The target is a NIPSNAP domain-containing protein from Pseudocercospora, and the sequence shown may be just one domain of it: MSYIPALRTYTFKSATAAQTFLPFFKNAAYSLKQNHNVITTGVFRSTTNPAQVIAMVHYPITSQPGEIIKSYLTSEAFVKDTMGMDMKANVERVEEEILEVVEFE

The site is a stretch of helix and loop from Lys70 to Val91. It offers hydrophobic side chains, including Phe78, Val79 and Met83, among charged ones such as Glu76, Lys80, Asp86 and Lys88.

The starting design is a 94-residue minibinder that meets this site mainly through helices 2 and 3: DDEDIEELNVALNDDERKVAKAVFKYLKKVLKDILKSNLSVEEKVEKAKKIYKNMASFVLFHKDILSEEVQKKLIKKVKKIVEKKIKKIKKQNQ

A model of the two together, with the target as the first chain:
Amino acid sequence: MSYIPALRTYTFKSATAAQTFLPFFKNAAYSLKQNHNVITTGVFRSTTNPAQVIAMVHYPITSQPGEIIKSYLTSEAFVKDTMGMDMKANVERVEEEILEVVEFE
Amino acid sequence: DDEDIEELNVALNDDERKVAKAVFKYLKKVLKDILKSNLSVEEKVEKAKKIYKNMASFVLFHKDILSEEVQKKLIKKVKKIVEKKIKKIKKQNQ
């Protein structure tokens, strides 16, 4: 099945905040898969910026990733997935880069 | 169903309405579970206060979706709901 690959970069206000938020990425991966067929292929801590967590995701090829994210962010699942993790106090910004697959011979 | 949304007394676009509904739906579920739990009065009150703090933080995080006016009114309504539940928790043990 073809996908739209993307990197979602969460910059937290501190390395401790990034560590505290790691369970959110597991929760979000589950919700995004169950409700939107988005596959999280990896979640990574940046080694050069310890306040960053990077998620690699694959959106369905027929989807609009921005509409999927908006649907998730406005859902009860997102409220549940972030509960106890004080998003406002700990998250500085969230960025997304849509990628293009490079095929090699 | 939509009584909490209408009590916000502010016009909501479709996305703001979705967020508010999600907030109220989840809030009511978790407060009901706290009330029914076998926890002490003190533990139930502390959990309810923590839920309020977390929900307020969640609402403020959504500045890209929720206008400042909607954020304020939603937080105020969440606070009222939690305070009412805390009063109920305390009355159960008198």

All structures and outcomes here are computed, with nothing measured at the bench. Each variant is made from, and compared with, the best design so far, called the reference.

The first variant carries Ser57Ala and Ile65Leu. Ser57, in helix 3, hydrogen-bonds to target Asp86 and the backbone of Lys88, while loop residue Ile65 only grazes target Thr74. The pair is predicted to be deleterious. Leu65 stays just as peripheral and Ala57 makes little contact, so the missing serine hydroxyl is the likelier cause.

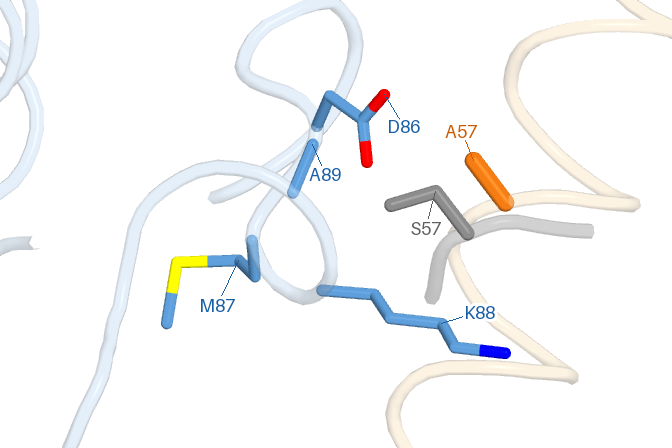
Ser57Ala near target Asp86 and Lys88, with the old side chain gray, the new one orange and target residues blue. Each close-up shows one of several predicted models, with close polar atoms joined by dashes; the text counts only contacts that most of the models share.

Tyr26Arg and Asn54Asp change both interface helices. Tyr26, in helix 2, lies against target Val79, Lys80 and Met83, and Asn54, in helix 3, also touches Met83. Predicted binding is improved, and both substitutions enter the reference. Arg26 forms a salt bridge with target Glu76, and Asp54 adds a hydrogen bond to the backbone of target Gly84. Either interaction may offset the cost of placing arginine near the positive Lys80.

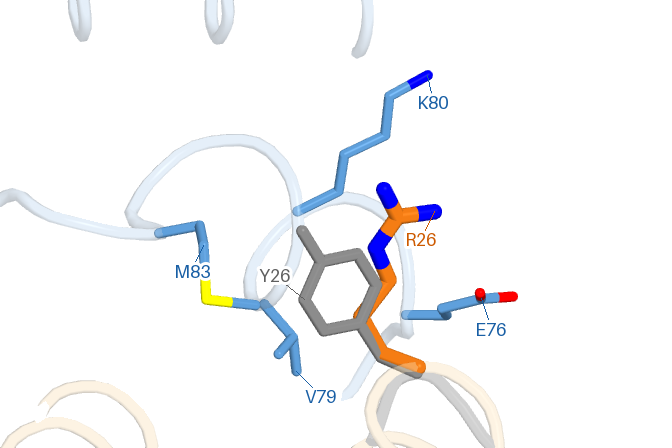
Tyr26Arg beside target Glu76, Val79, Lys80 and Met83.

Phe58Glu and Phe61Asn replace two rings in helix 3. Phe58 contacts target Phe78 and Val79, and Phe61 contacts target Phe78, Met87, Lys88 and Val91. The result is a large predicted loss. No reliable bound arrangement emerges, plausibly because short polar side chains cover this hydrophobic patch poorly.

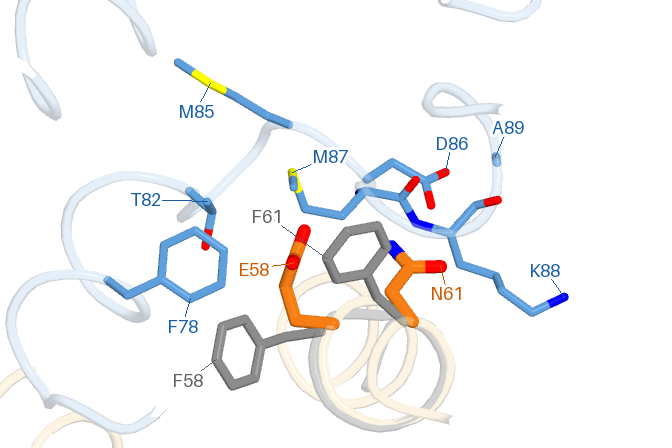
Phe58Glu and Phe61Asn overlaid on the reference pose, near target Phe78, Thr82 and Met87.

His62Leu alters a loop residue that touches target Leu73 and Phe78 and hydrogen-bonds to the Leu73 backbone. The calculation favors it, and it is carried forward. Leu62 itself only brushes those residues, but binder Ile65 now settles against target Leu73 and Thr74. Better seating of the loop may be worth more than the hydrogen bond.

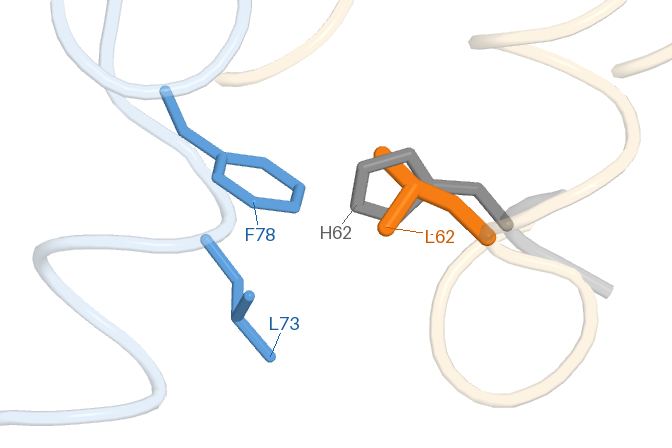
His62Leu with target Leu73 and Phe78.

Ala22Pro is paired with Phe61Leu. Ala22, in helix 2, sits against target Ser75 and Glu76, while Phe61 covers the patch around target Phe78 and Met87. This variant is strongly disfavored by the calculation, and its placement is uncertain. Proline may distort the helix, and leucine may fill less of the space the ring occupied.

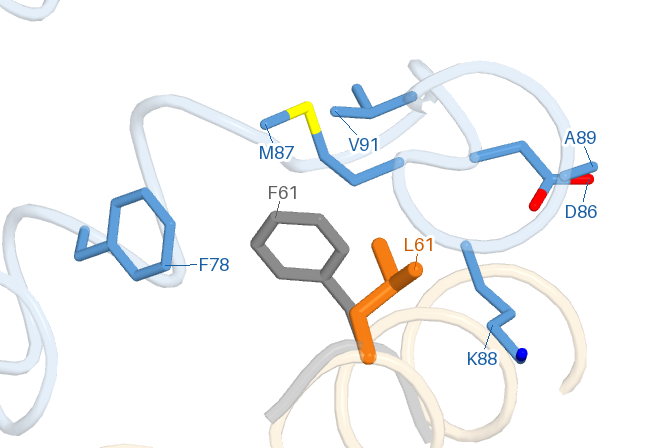
Phe61Leu superimposed on the reference pose, with target Phe78, Met87, Lys88 and Val91.

Ala22His and Ser57Met change the alanine beside target Ser75 and Glu76 and the serine bonded to target Asp86 and Lys88. Predicted binding is sharply reduced. There is no dependable model of the new contacts, but both side chains are larger, and methionine lacks the serine's hydroxyl.

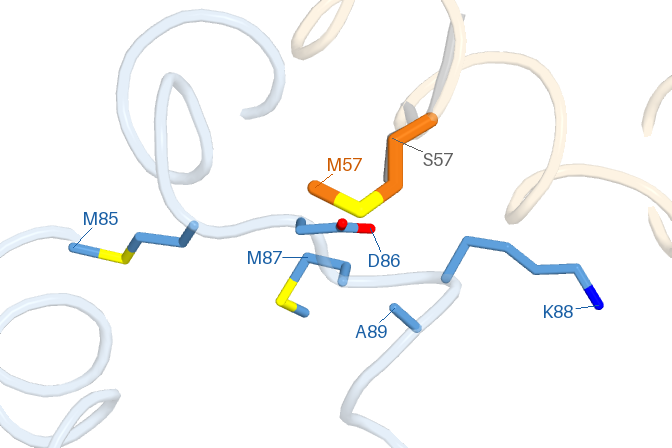
Ser57Met placed on the reference pose, near target Asp86 and Lys88.

Ala22Ile and Lys25Phe both lie in helix 2, where the old residues touch target Glu76, Lys25 through a salt bridge. Together they are predicted to destabilize the complex greatly. Ile22 reaches target Val79, and Phe25 meets Glu76 without pairing with its charge. Binder Arg26 and Met55 also lose their packing against Glu76 and Met83, respectively. Crowding and the lost salt bridge could both contribute.

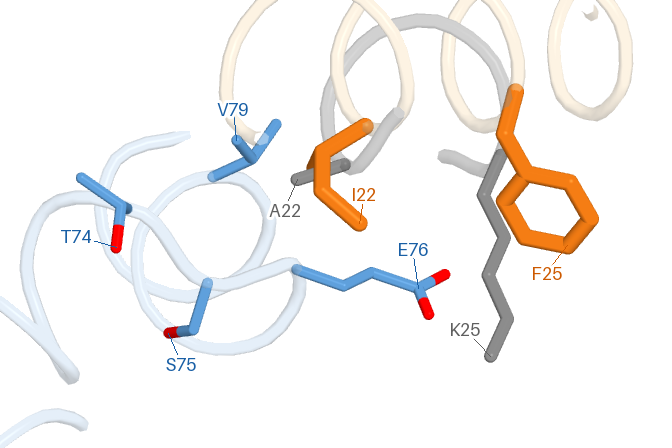
Ala22Ile and Lys25Phe facing target Ser75, Glu76 and Val79.

Asp54Thr and Ser57Tyr replace helix 3 residues that hydrogen-bond to the target at Gly84, Asp86 and Lys88. The combination is predicted to be highly deleterious. The binder cannot be placed with confidence, perhaps because threonine and the much larger tyrosine hold their hydroxyls in unsuitable positions for those bonds.

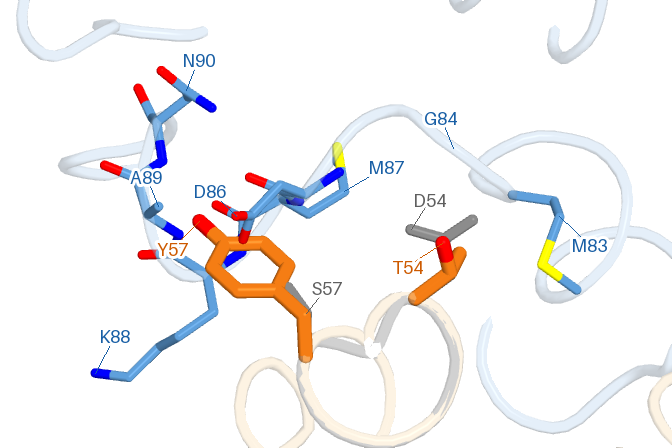
Asp54Thr and Ser57Tyr overlaid on the reference pose, along target Met83, Gly84, Asp86 and Lys88.

Ala22Leu and Asp54Val alter the contacts with target Ser75 and Glu76 and with target Met83 and Gly84, respectively. A large predicted loss follows, with no trustworthy pose. Leucine may be too bulky at position 22, and valine's side chain cannot hydrogen-bond, but the two effects are not separated.

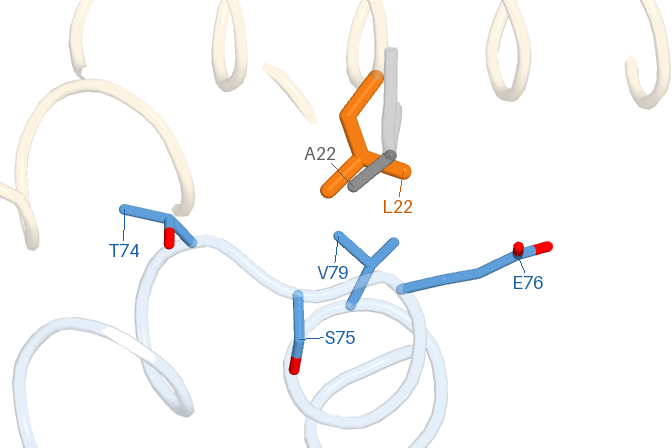
Ala22Leu next to target Thr74, Ser75, Glu76 and Val79.

Leu60Val shortens a helix 3 residue that rests against target Lys88. Predicted binding is reduced. Val60 still touches Lys88, so the contacts do not explain the change. Valine branches at its beta carbon, which generally suits a helix less well.

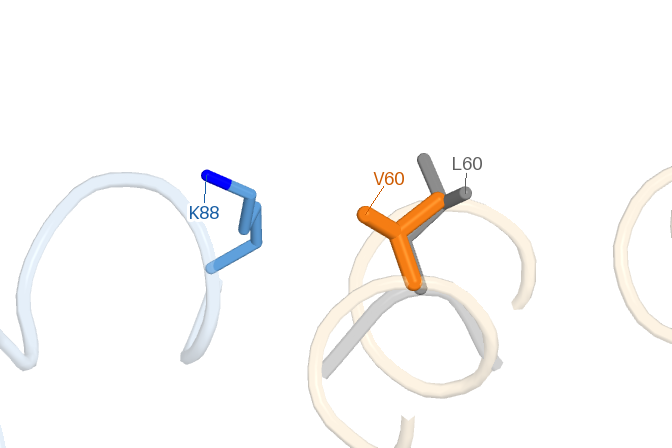
Leu60Val beside target Lys88.

Arg26Lys comes with Phe58Tyr. Arg26 lies along target Glu76, Val79 and Lys80, and Phe58 against target Phe78 and Val79. The calculation disfavors the pair. Tyr58 keeps the ring's contacts and gains a hydrogen bond to the target Leu73 backbone, but Lys26 touches only Val79 and Met83, and binder Ala22 loses contact with target Ser75. A looser fit of helix 2 may outweigh the new bond.

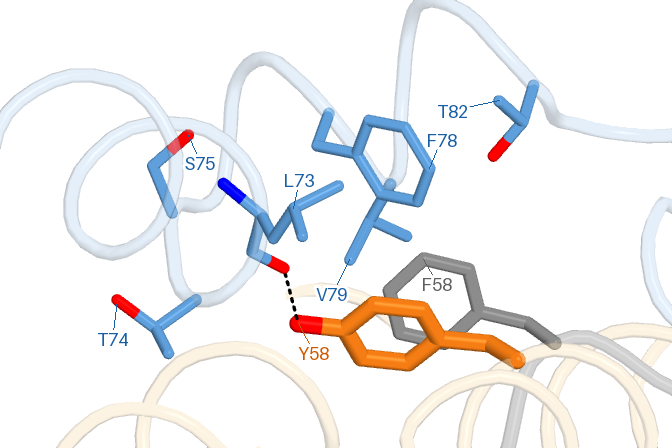
Phe58Tyr among target Leu73, Phe78 and Val79.

Asp54Asn and Met55Trp change neighbors in helix 3. Both old residues touch target Met83, with Asp54 also bonding to Gly84 and Met55 reaching Val79. They are predicted to destabilize the complex severely, and no convincing pose is found. Since the starting design docks with Asn54, the bulky tryptophan is the stronger suspect, though it is not tested alone.

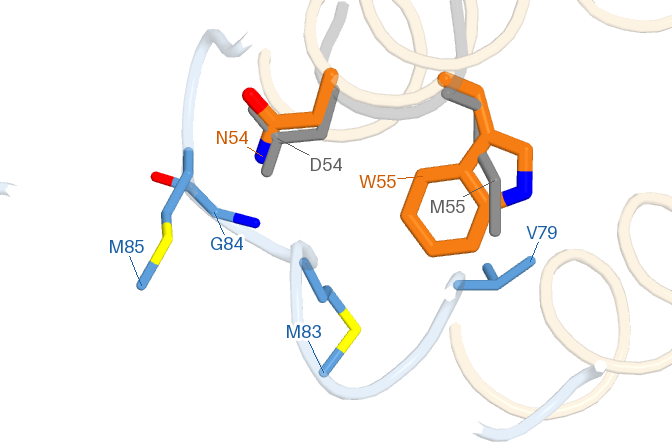
Asp54Asn and Met55Trp superimposed on the reference pose, near target Val79, Met83 and Gly84.

Leu60Ile swaps the leucine on target Lys88 for its isomer. The predicted loss is large. The Lys88 contact persists and offers no explanation. Isoleucine shares valine's beta branch, which suggests that shape matters here beyond hydrophobicity.

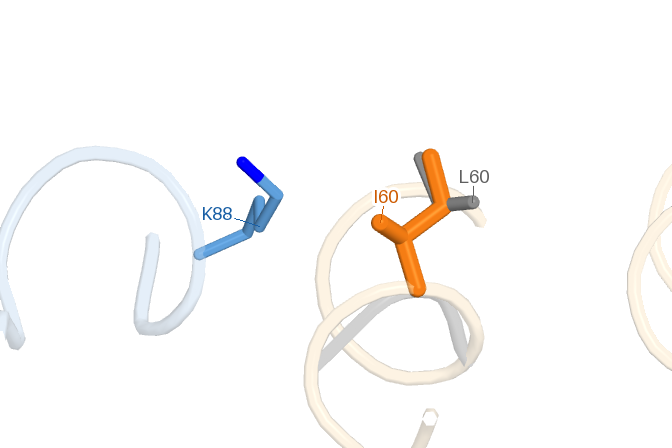
Leu60Ile beside target Lys88.

Phe58Trp enlarges the ring that meets target Phe78 and Val79. It is strongly disfavored by the calculation. Trp58 touches the same residues, leaving the cause unclear, although the larger ring may be hard to accommodate.

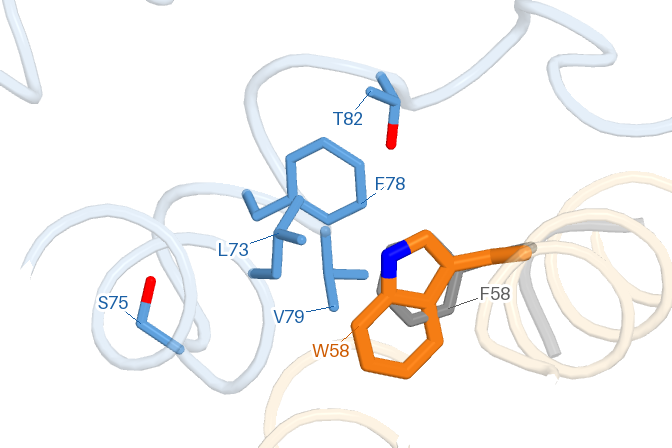
Phe58Trp near target Phe78, Val79 and Thr82.

Phe58Lys replaces that same ring, on target Phe78 and Val79, with a flexible, charged chain. It is predicted to be beneficial and joins the reference. Lys58 lies along target Val79, Thr82 and Met83 and hydrogen-bonds to both the side chain and backbone of Thr82. Binder Leu62 now fits closely against target Leu73 and Phe78. Lysine seems to supply hydrophobic contact through its stem and polar bonds through its tip, while leaving room for Leu62.

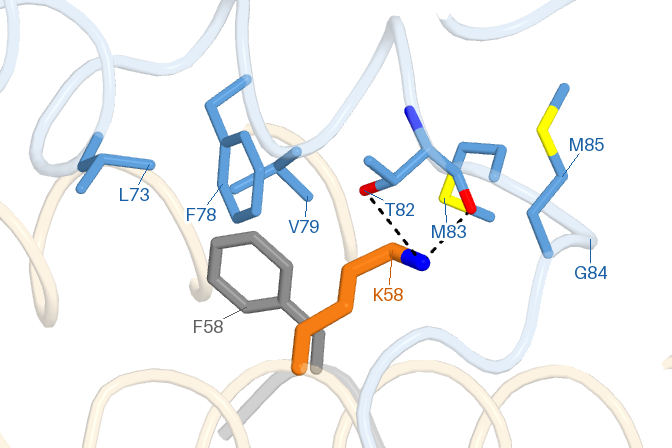
Phe58Lys with target Phe78, Val79, Thr82 and Met83.

Lys58Phe and Leu60Glu replace the lysine bonded to target Thr82 and the leucine on target Lys88. Predicted binding is reduced. Phe58 returns to target Phe78 and Val79, and the Thr82 bonds and close packing of binder Leu62 disappear. Glu60 touches Lys88 without a salt bridge. The reversal at position 58 could account for the loss, so the glutamate's own effect is unknown.

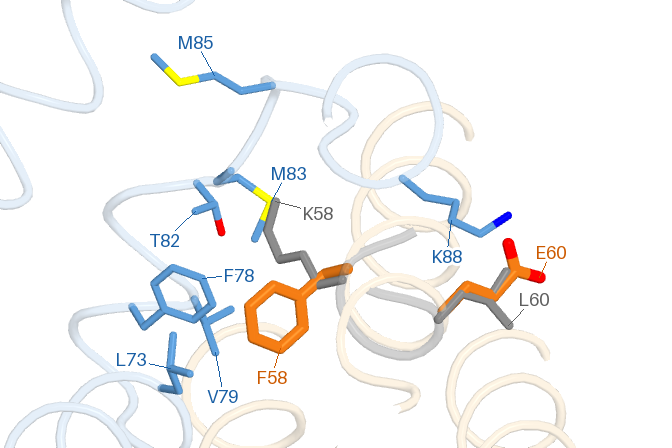
Lys58Phe and Leu60Glu near target Phe78, Val79, Thr82 and Lys88.

The best design carries Tyr26Arg, Asn54Asp, Phe58Lys and His62Leu, a large predicted gain over the start: DDEDIEELNVALNDDERKVAKAVFKRLKKVLKDILKSNLSVEEKVEKAKKIYKDMASKVLFLKDILSEEVQKKLIKKVKKIVEKKIKKIKKQNQ

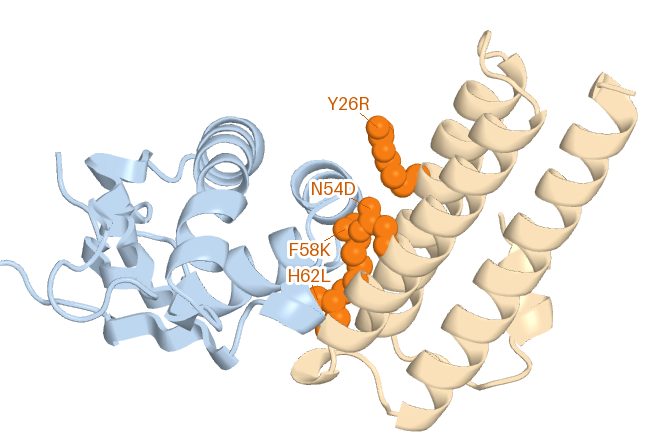
The final complex, with the target pale blue, the binder pale orange and side chains that differ from the start as orange spheres.

For this target, the predictions favor hydrophobic packing combined with well-placed polar groups. On binder helix 2, that means a small Ala22, with positive Lys25 and Arg26 pairing with target Glu76. Binder Asp15 and Val19 meet target Lys70 and Thr74, though neither is varied. On helix 3, the favored design uses Asp54, Ser57 and Lys58 to hydrogen-bond to target Gly84, Asp86 and Thr82, respectively. Hydrophobic cover comes from binder Met55 on target Val79 and Met83, Leu60 on Lys88, Phe61 on the patch around Phe78 and Met87, and Leu62 and Ile65 around Leu73.

The predictions argue most directly against valine or isoleucine at binder position 60 and tryptophan at 58. They also discourage proline or larger residues at 22, tryptophan at 55, and replacing Ser57 or Phe61, although that evidence comes only from paired substitutions.